# Side-chain replacements in a minibinder against a phage ABA sandwich protein

The target is the phage ABA sandwich domain-containing protein.

Target sequence: MTDSEMLELAAKAAGYDVRWHEQWACYVHVAPHNTDNPPSLAGQRQVWVPLTDDGDALRLAVKLGIRFQYDRNAPPELGLPRECATALINGRWYAKAPAHGGPEAATRRVIVRAAAELGKADQCR

Starting binder sequence: GLSLEEQLRELLARVEADPVFSERTVEYVRRHVRRSLATLAAGASPEERDGIHDTMLEIIRPLAKKSPDMREFLREVQ

Modelled complex:
Amino acid sequence: MTDSEMLELAAKAAGYDVRWHEQWACYVHVAPHNTDNPPSLAGQRQVWVPLTDDGDALRLAVKLGIRFQYDRNAPPELGLPRECATALINGRWYAKAPAHGGPEAATRRVIVRAAAELGKADQCR
Amino acid sequence: GLSLEEQLRELLARVEADPVFSERTVEYVRRHVRRSLATLAAGASPEERDGIHDTMLEIIRPLAKKSPDMREFLREVQ
């Protein structure tokens, strides 16, 4: 799953109407006033970059009820890297986020991945 | 057979009892089991129950590579 596919599925899961902005090379909300959370932030913030912005990732996790954690001592016996991010939605783990760009980036990535898997299930309906 | 709650408790008991597993593995499994049981106690949806069961199997599978007891347990809960 490419990053653009993952982001589009995550937006779908969250009910966000996003489009790719060619010159900015990121997704943007099509109608910022149509975002519901929080109106002052959503209405002012046009860019949507949850892989690189902590606020966008956190808002995504909150909207979808995604639990997440960063483990600094995960056991290798479970096939996990010593440091890893995990996200949990509907009782399922989305672990194995690669350690790209450090702990915060890994955490953003598992949140977006969990959201994308929700959007993927919805797409098959 | 065992309920999902009973399976989670049995998983933890087997991991705690088996000396092949490190203390870190025991702590990780304990945390996961406690979190899963709390979700079930709060009234988990069918989707949440299915997800908890699938994740439990994902935890058991690598442990079953190191422990015959865990391998037998995996067969029982699949």

All structures and binding outcomes here are computed predictions, and none has been measured.

1. R24E alters helix 2 of the starting binder, our first reference, where R24 rests against target N73 and P75. In the model, this replacement appears to impair binding. The mutant has no reliable placement, but glutamate may be repelled by the target's nearby acidic D71 and E77.

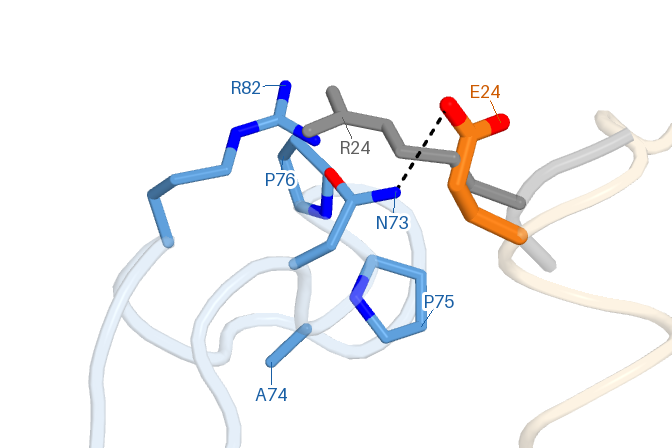
R24E beside target N73, P75 and P76, with the old side chain gray, the new one orange and target residues blue. The close-ups each come from a single predicted structure, whose polar contacts are dashed; the text follows the consensus of the predictions, so the two can differ.

2. L63K replaces a helix 3 leucine that lies against target E77 and L78. Predicted affinity turns out far lower. The bound arrangement is uncertain, though burying a charge against the target's nonpolar L78 is a likely cost.

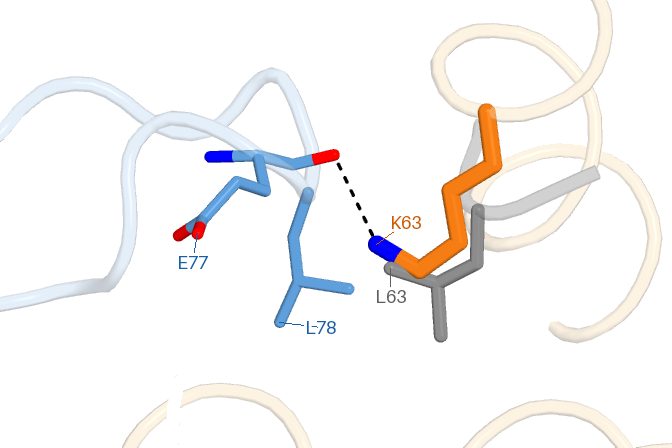
L63K with target E77 and L78.

3. Y28K removes a helix 2 ring nestled among target P75, L78, L80 and W93. The mutant is predicted to stick far less well than the reference. No dependable complex emerges; a flexible, charged chain is probably a poor filler for this hydrophobic patch.

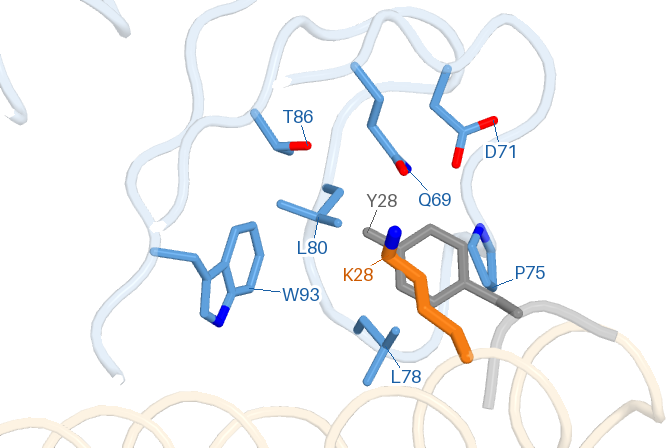
Y28K among target P75, L78, L80 and W93.

4. In R24A/R35E/K66Q, the original R24 touches target N73 and P75, R35 (helix 2) hydrogen-bonds to target Q69 and meets L88, and K66 (helix 3) forms a salt bridge with target E77. Modeled together, the replacements appear to leave binding about the same. A24 keeps target P75, E35 grazes R67 and W93, and Q66 hydrogen-bonds to the E77 backbone. None of the original charges seems essential.

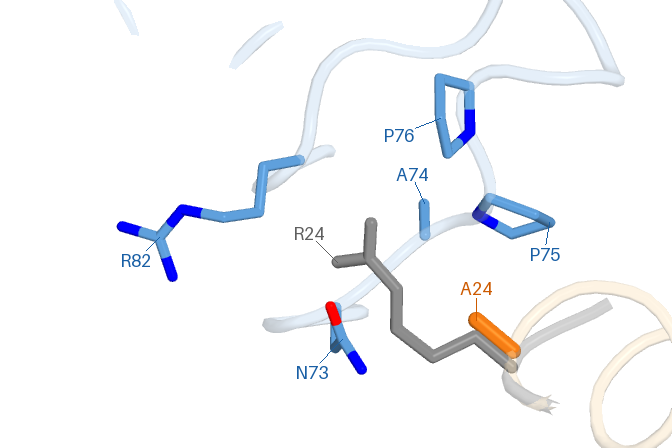
R24A beside target N73, A74 and P75.

5. R35M/L63I changes the arginine contacting target Q69 and L88 and the leucine against target E77 and L78. Computed affinity is essentially unchanged. M35 only brushes target Q69, and I63 skims E77 and L78, while binder E58 gains a salt bridge to target R92. Unlike lysine, isoleucine keeps position 63 nonpolar, which may explain the tolerance.

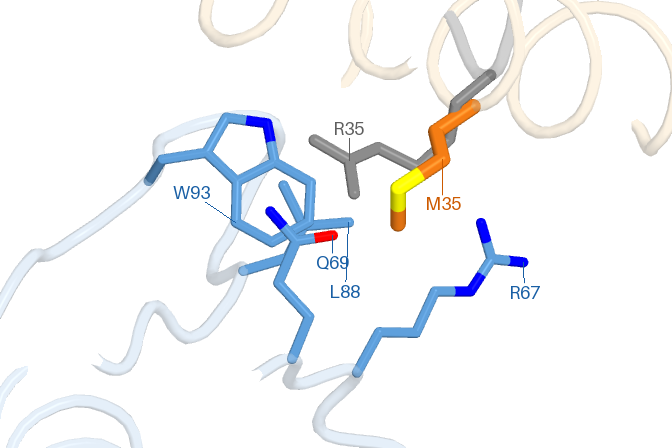
R35M with target R67, Q69, L88 and W93.

6. E48K/L63S replaces helix 3 residues that touch the target at N90 and at E77 and L78, respectively. This binder is expected to hold less well than the reference. Its placement is unresolved. Losing nonpolar bulk at 63 is a plausible cause, but E48K may contribute.

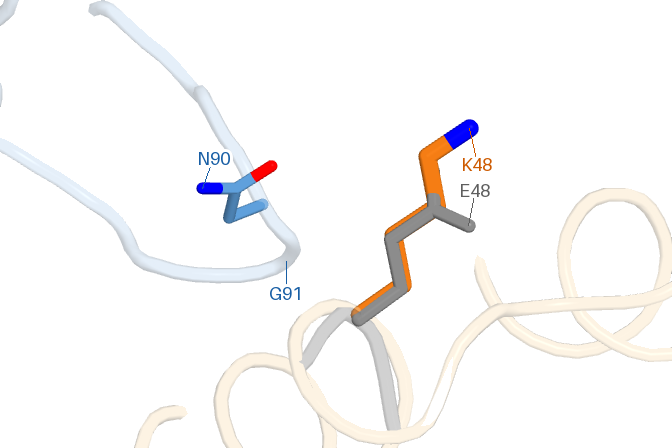
E48K, laid onto the reference's pose, near target N90 and G91.

7. I59V/P62A acts on helix 3, where I59 contacts target W93 and P62 contacts target L78. Modeled binding appears unaffected. V59 only grazes target L78, A62 still leans on it, and binder Y28 gains a hydrogen bond to target D71. Small losses and gains may cancel.

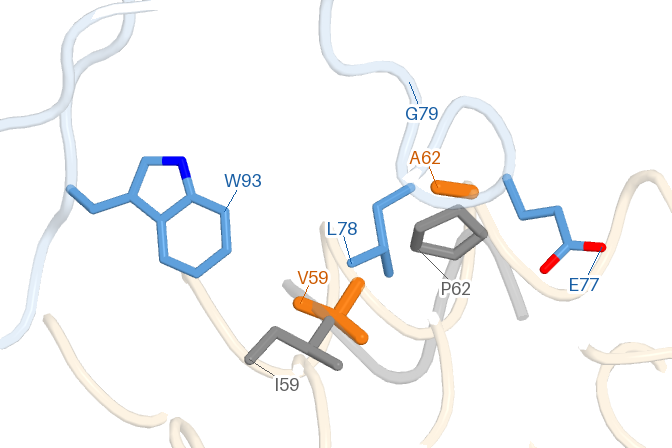
I59V/P62A with target E77, L78 and W93.

8. Y28N/G51S/I52V changes the ring in the target's hydrophobic patch and two helix 3 residues: G51, which skims target N90, G91 and R92, and I52, hydrogen-bonded backbone to backbone with target G91. Predicted affinity falls sharply. New contacts cannot be assigned reliably. Ring loss could suffice, as Y28K suggests, although serine might also crowd the close approach at 51.

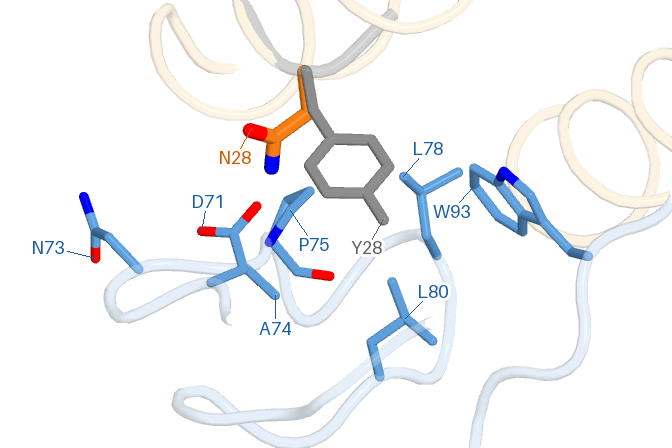
Y28N, laid onto the reference's pose, among target P75, L78, L80 and W93.

9. R24W/T39W/I59W puts tryptophan in place of R24 (against target N73 and P75), T39 (helix 2, no lasting contact) and I59 (against target W93). The mutant is predicted to stick about as well as the reference. W24 spreads over target N73 through P76 and R82, W39 reaches L88 and G91, and W59 meets W93. Binder Y28 loses target W93, perhaps offsetting the added surface.

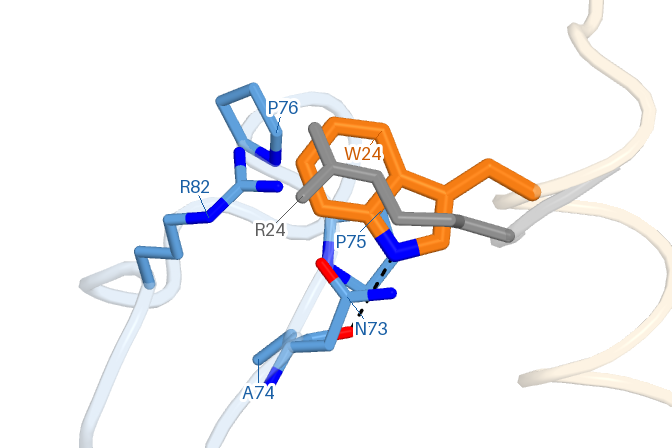
R24W beside target N73, A74, P75, P76 and R82.

10. E58R/I59M changes neighbors on helix 3: E58 has no steady partner, and I59 touches target W93. In the model, the pair appears to enhance binding, and this mutant becomes the reference. R58 hydrogen-bonds to the backbone of target W93, while M59 spans target L78 and W93. Arginine's reach and methionine's flexibility may both help, but their effects are not separated.

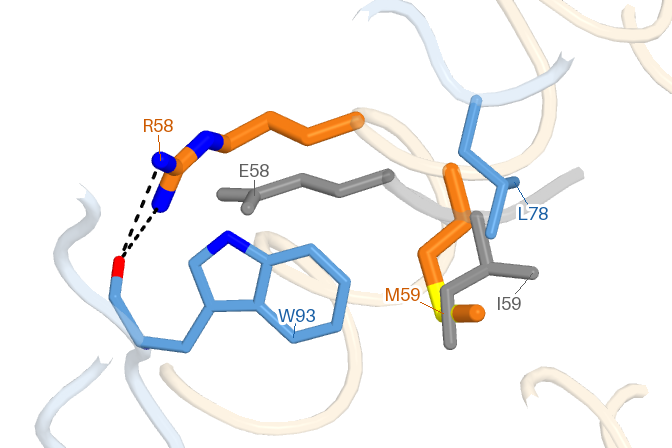
E58R/I59M with target L78 and W93.

11. E48R/D54P/R58M replaces helix 3 residues that respectively touch target N90, pair with target R92 and hydrogen-bond to the target W93 backbone. Computed affinity turns out far lower. No trustworthy complex results. Proline, lacking a backbone NH, may distort the helix here, and methionine cannot supply arginine's hydrogen bond.

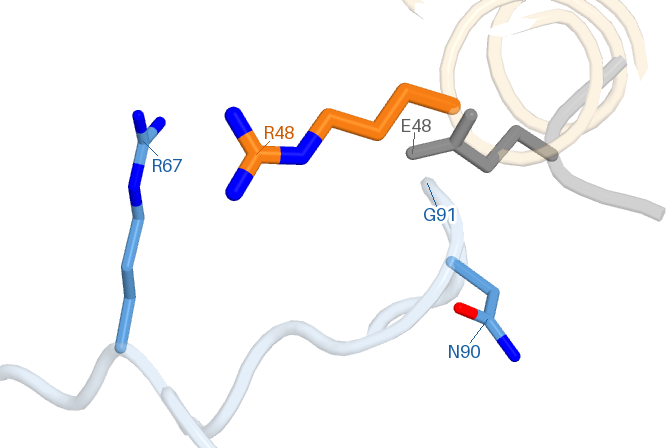
E48R near target R67, N90 and G91.

12. Y28M replaces a tyrosine that, in this reference, hydrogen-bonds to target D71 and sits among P75, L78, L80 and W93. The mutant is expected to bind less well than the reference. M28 keeps those nonpolar neighbors but loses target D71, and binder E47 loses its salt bridge to target R125. A flexible chain probably fills the patch less effectively than a flat ring.

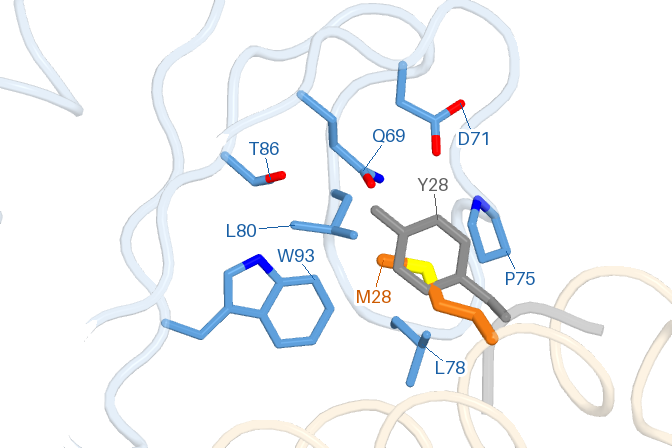
Y28M among target D71, P75, L78, L80 and W93.

13. H32D changes a helix 2 histidine with no consistent target contact. Modeled alone, it appears to strengthen binding, and it is carried into the reference. D32 hydrogen-bonds to target W93, although binder T55 loses its bond to that residue's backbone. The carboxylate likely makes a good acceptor for the indole NH.

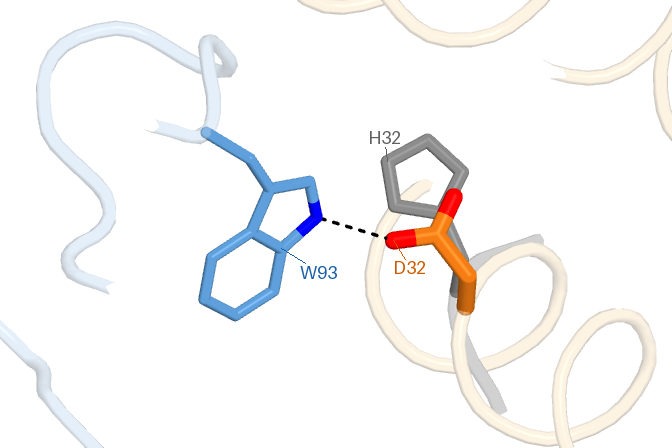
H32D beside target W93.

14. S22H/R24N/V29I involves loop residue S22, hydrogen-bonded to target E77; R24, now paired with target D71 as well as touching N73 and P75; and V29 of helix 2, against target L78. Predicted affinity turns out higher, making this the reference. H22 keeps the backbone bond and lies against target E77, N24 hydrogen-bonds to both backbone and side chain of target N73, and I29 retains L78. A closer fit along this target loop may outweigh the lost salt bridge, though no replacement can be credited alone.

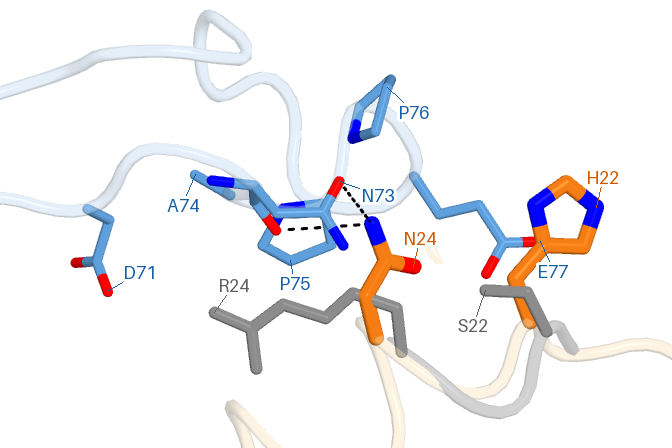
S22H/R24N with target D71, N73, P75 and E77.

15. N24F/K66G replaces the asparagine bonded to target N73 and the lysine paired with target E77. This binder is predicted to hold far more weakly than the reference. F24 touches target N73 without hydrogen bonds, G66 has no stable contact, and binder H22 no longer lies against E77. Weakening polar contacts at both places on the target loop probably explains the drop.

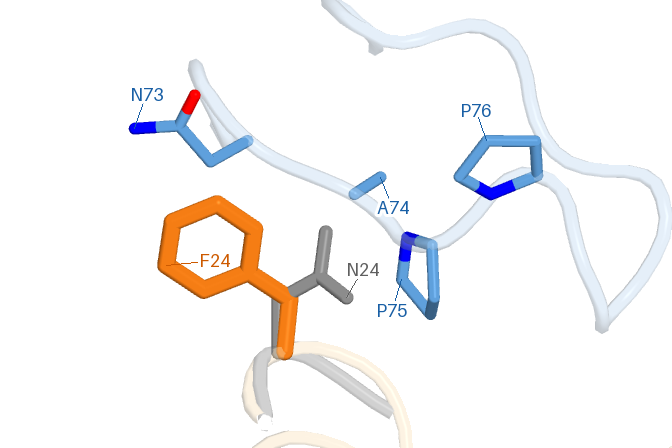
N24F beside target N73, A74, P75 and P76.

16. Y28F/D54G changes the tyrosine against target P75, L78 and L80 and the aspartate paired with target R92. The model suggests binding is about unchanged. F28 keeps those neighbors and adds target W93; G54 makes no lasting contact, but binder D50 takes over the salt bridge. The ring at 28 seems to matter more than its hydroxyl.

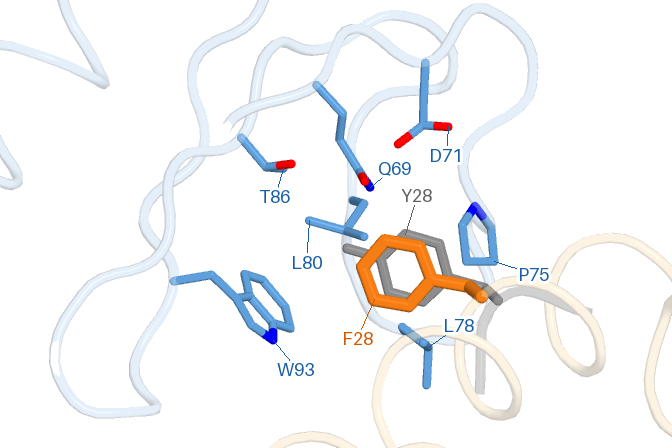
Y28F among target P75, L78, L80 and W93.

17. N24M/E47Q/P62K replaces N24, bonded to target N73; E47 of helix 3, touching target N90 and paired with R125; and P62, against target L78. Computed affinity turns out much lower. M24 touches target N73 and P75 without hydrogen bonds, Q47 merely brushes N90, and K62 lies on L78. Lost polar bonds and a charge beside leucine may all contribute.

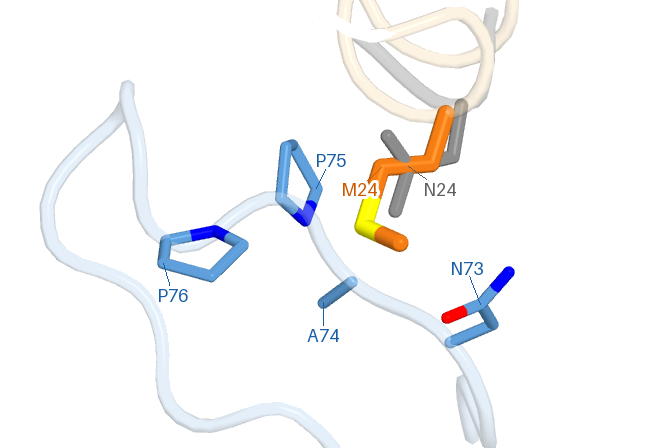
N24M beside target N73, A74, P75 and P76.

The best design overall is mutant 14, which carries S22H/R24N/V29I/H32D/E58R/I59M and is predicted to bind far better than the start.

Final sequence: GLSLEEQLRELLARVEADPVFHENTVEYIRRDVRRSLATLAAGASPEERDGIHDTMLRMIRPLAKKSPDMREFLREVQ

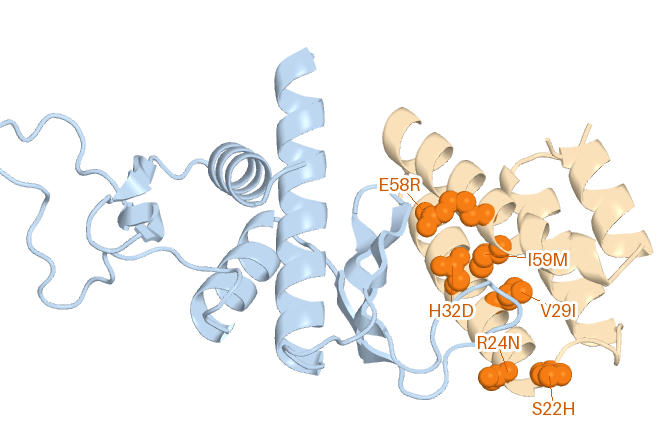
The final complex, with the target pale blue, the binder pale orange and side chains that differ from the start as orange spheres.

The predictions favor a nonpolar core over target P75, L78, L80 and W93: an aromatic ring at binder position 28, supported by I29, M59, proline or alanine at 62, and leucine or isoleucine at 63. Around it, they favor matched polar partners: binder N24 for target N73; binder H22, T25 and K66 for target E77; and binder T55 and R58 for the target backbone at G91 and W93. Binder R31, E47 and D54 pair with target D71, R125 and R92. Aspartate at 32 is also favored, although its bond to target W93 is not seen in the final complex.

The predictions argue against losing the ring at 28, or placing lysine at 63 or glutamate at 24. With less certainty, since these came in combinations, they disfavor serine at 63, lysine at 62, proline at 54, a positive charge at 48, glycine at 66 and giving up N24's hydrogen bonds. Simply adding bulky rings brings no predicted gain.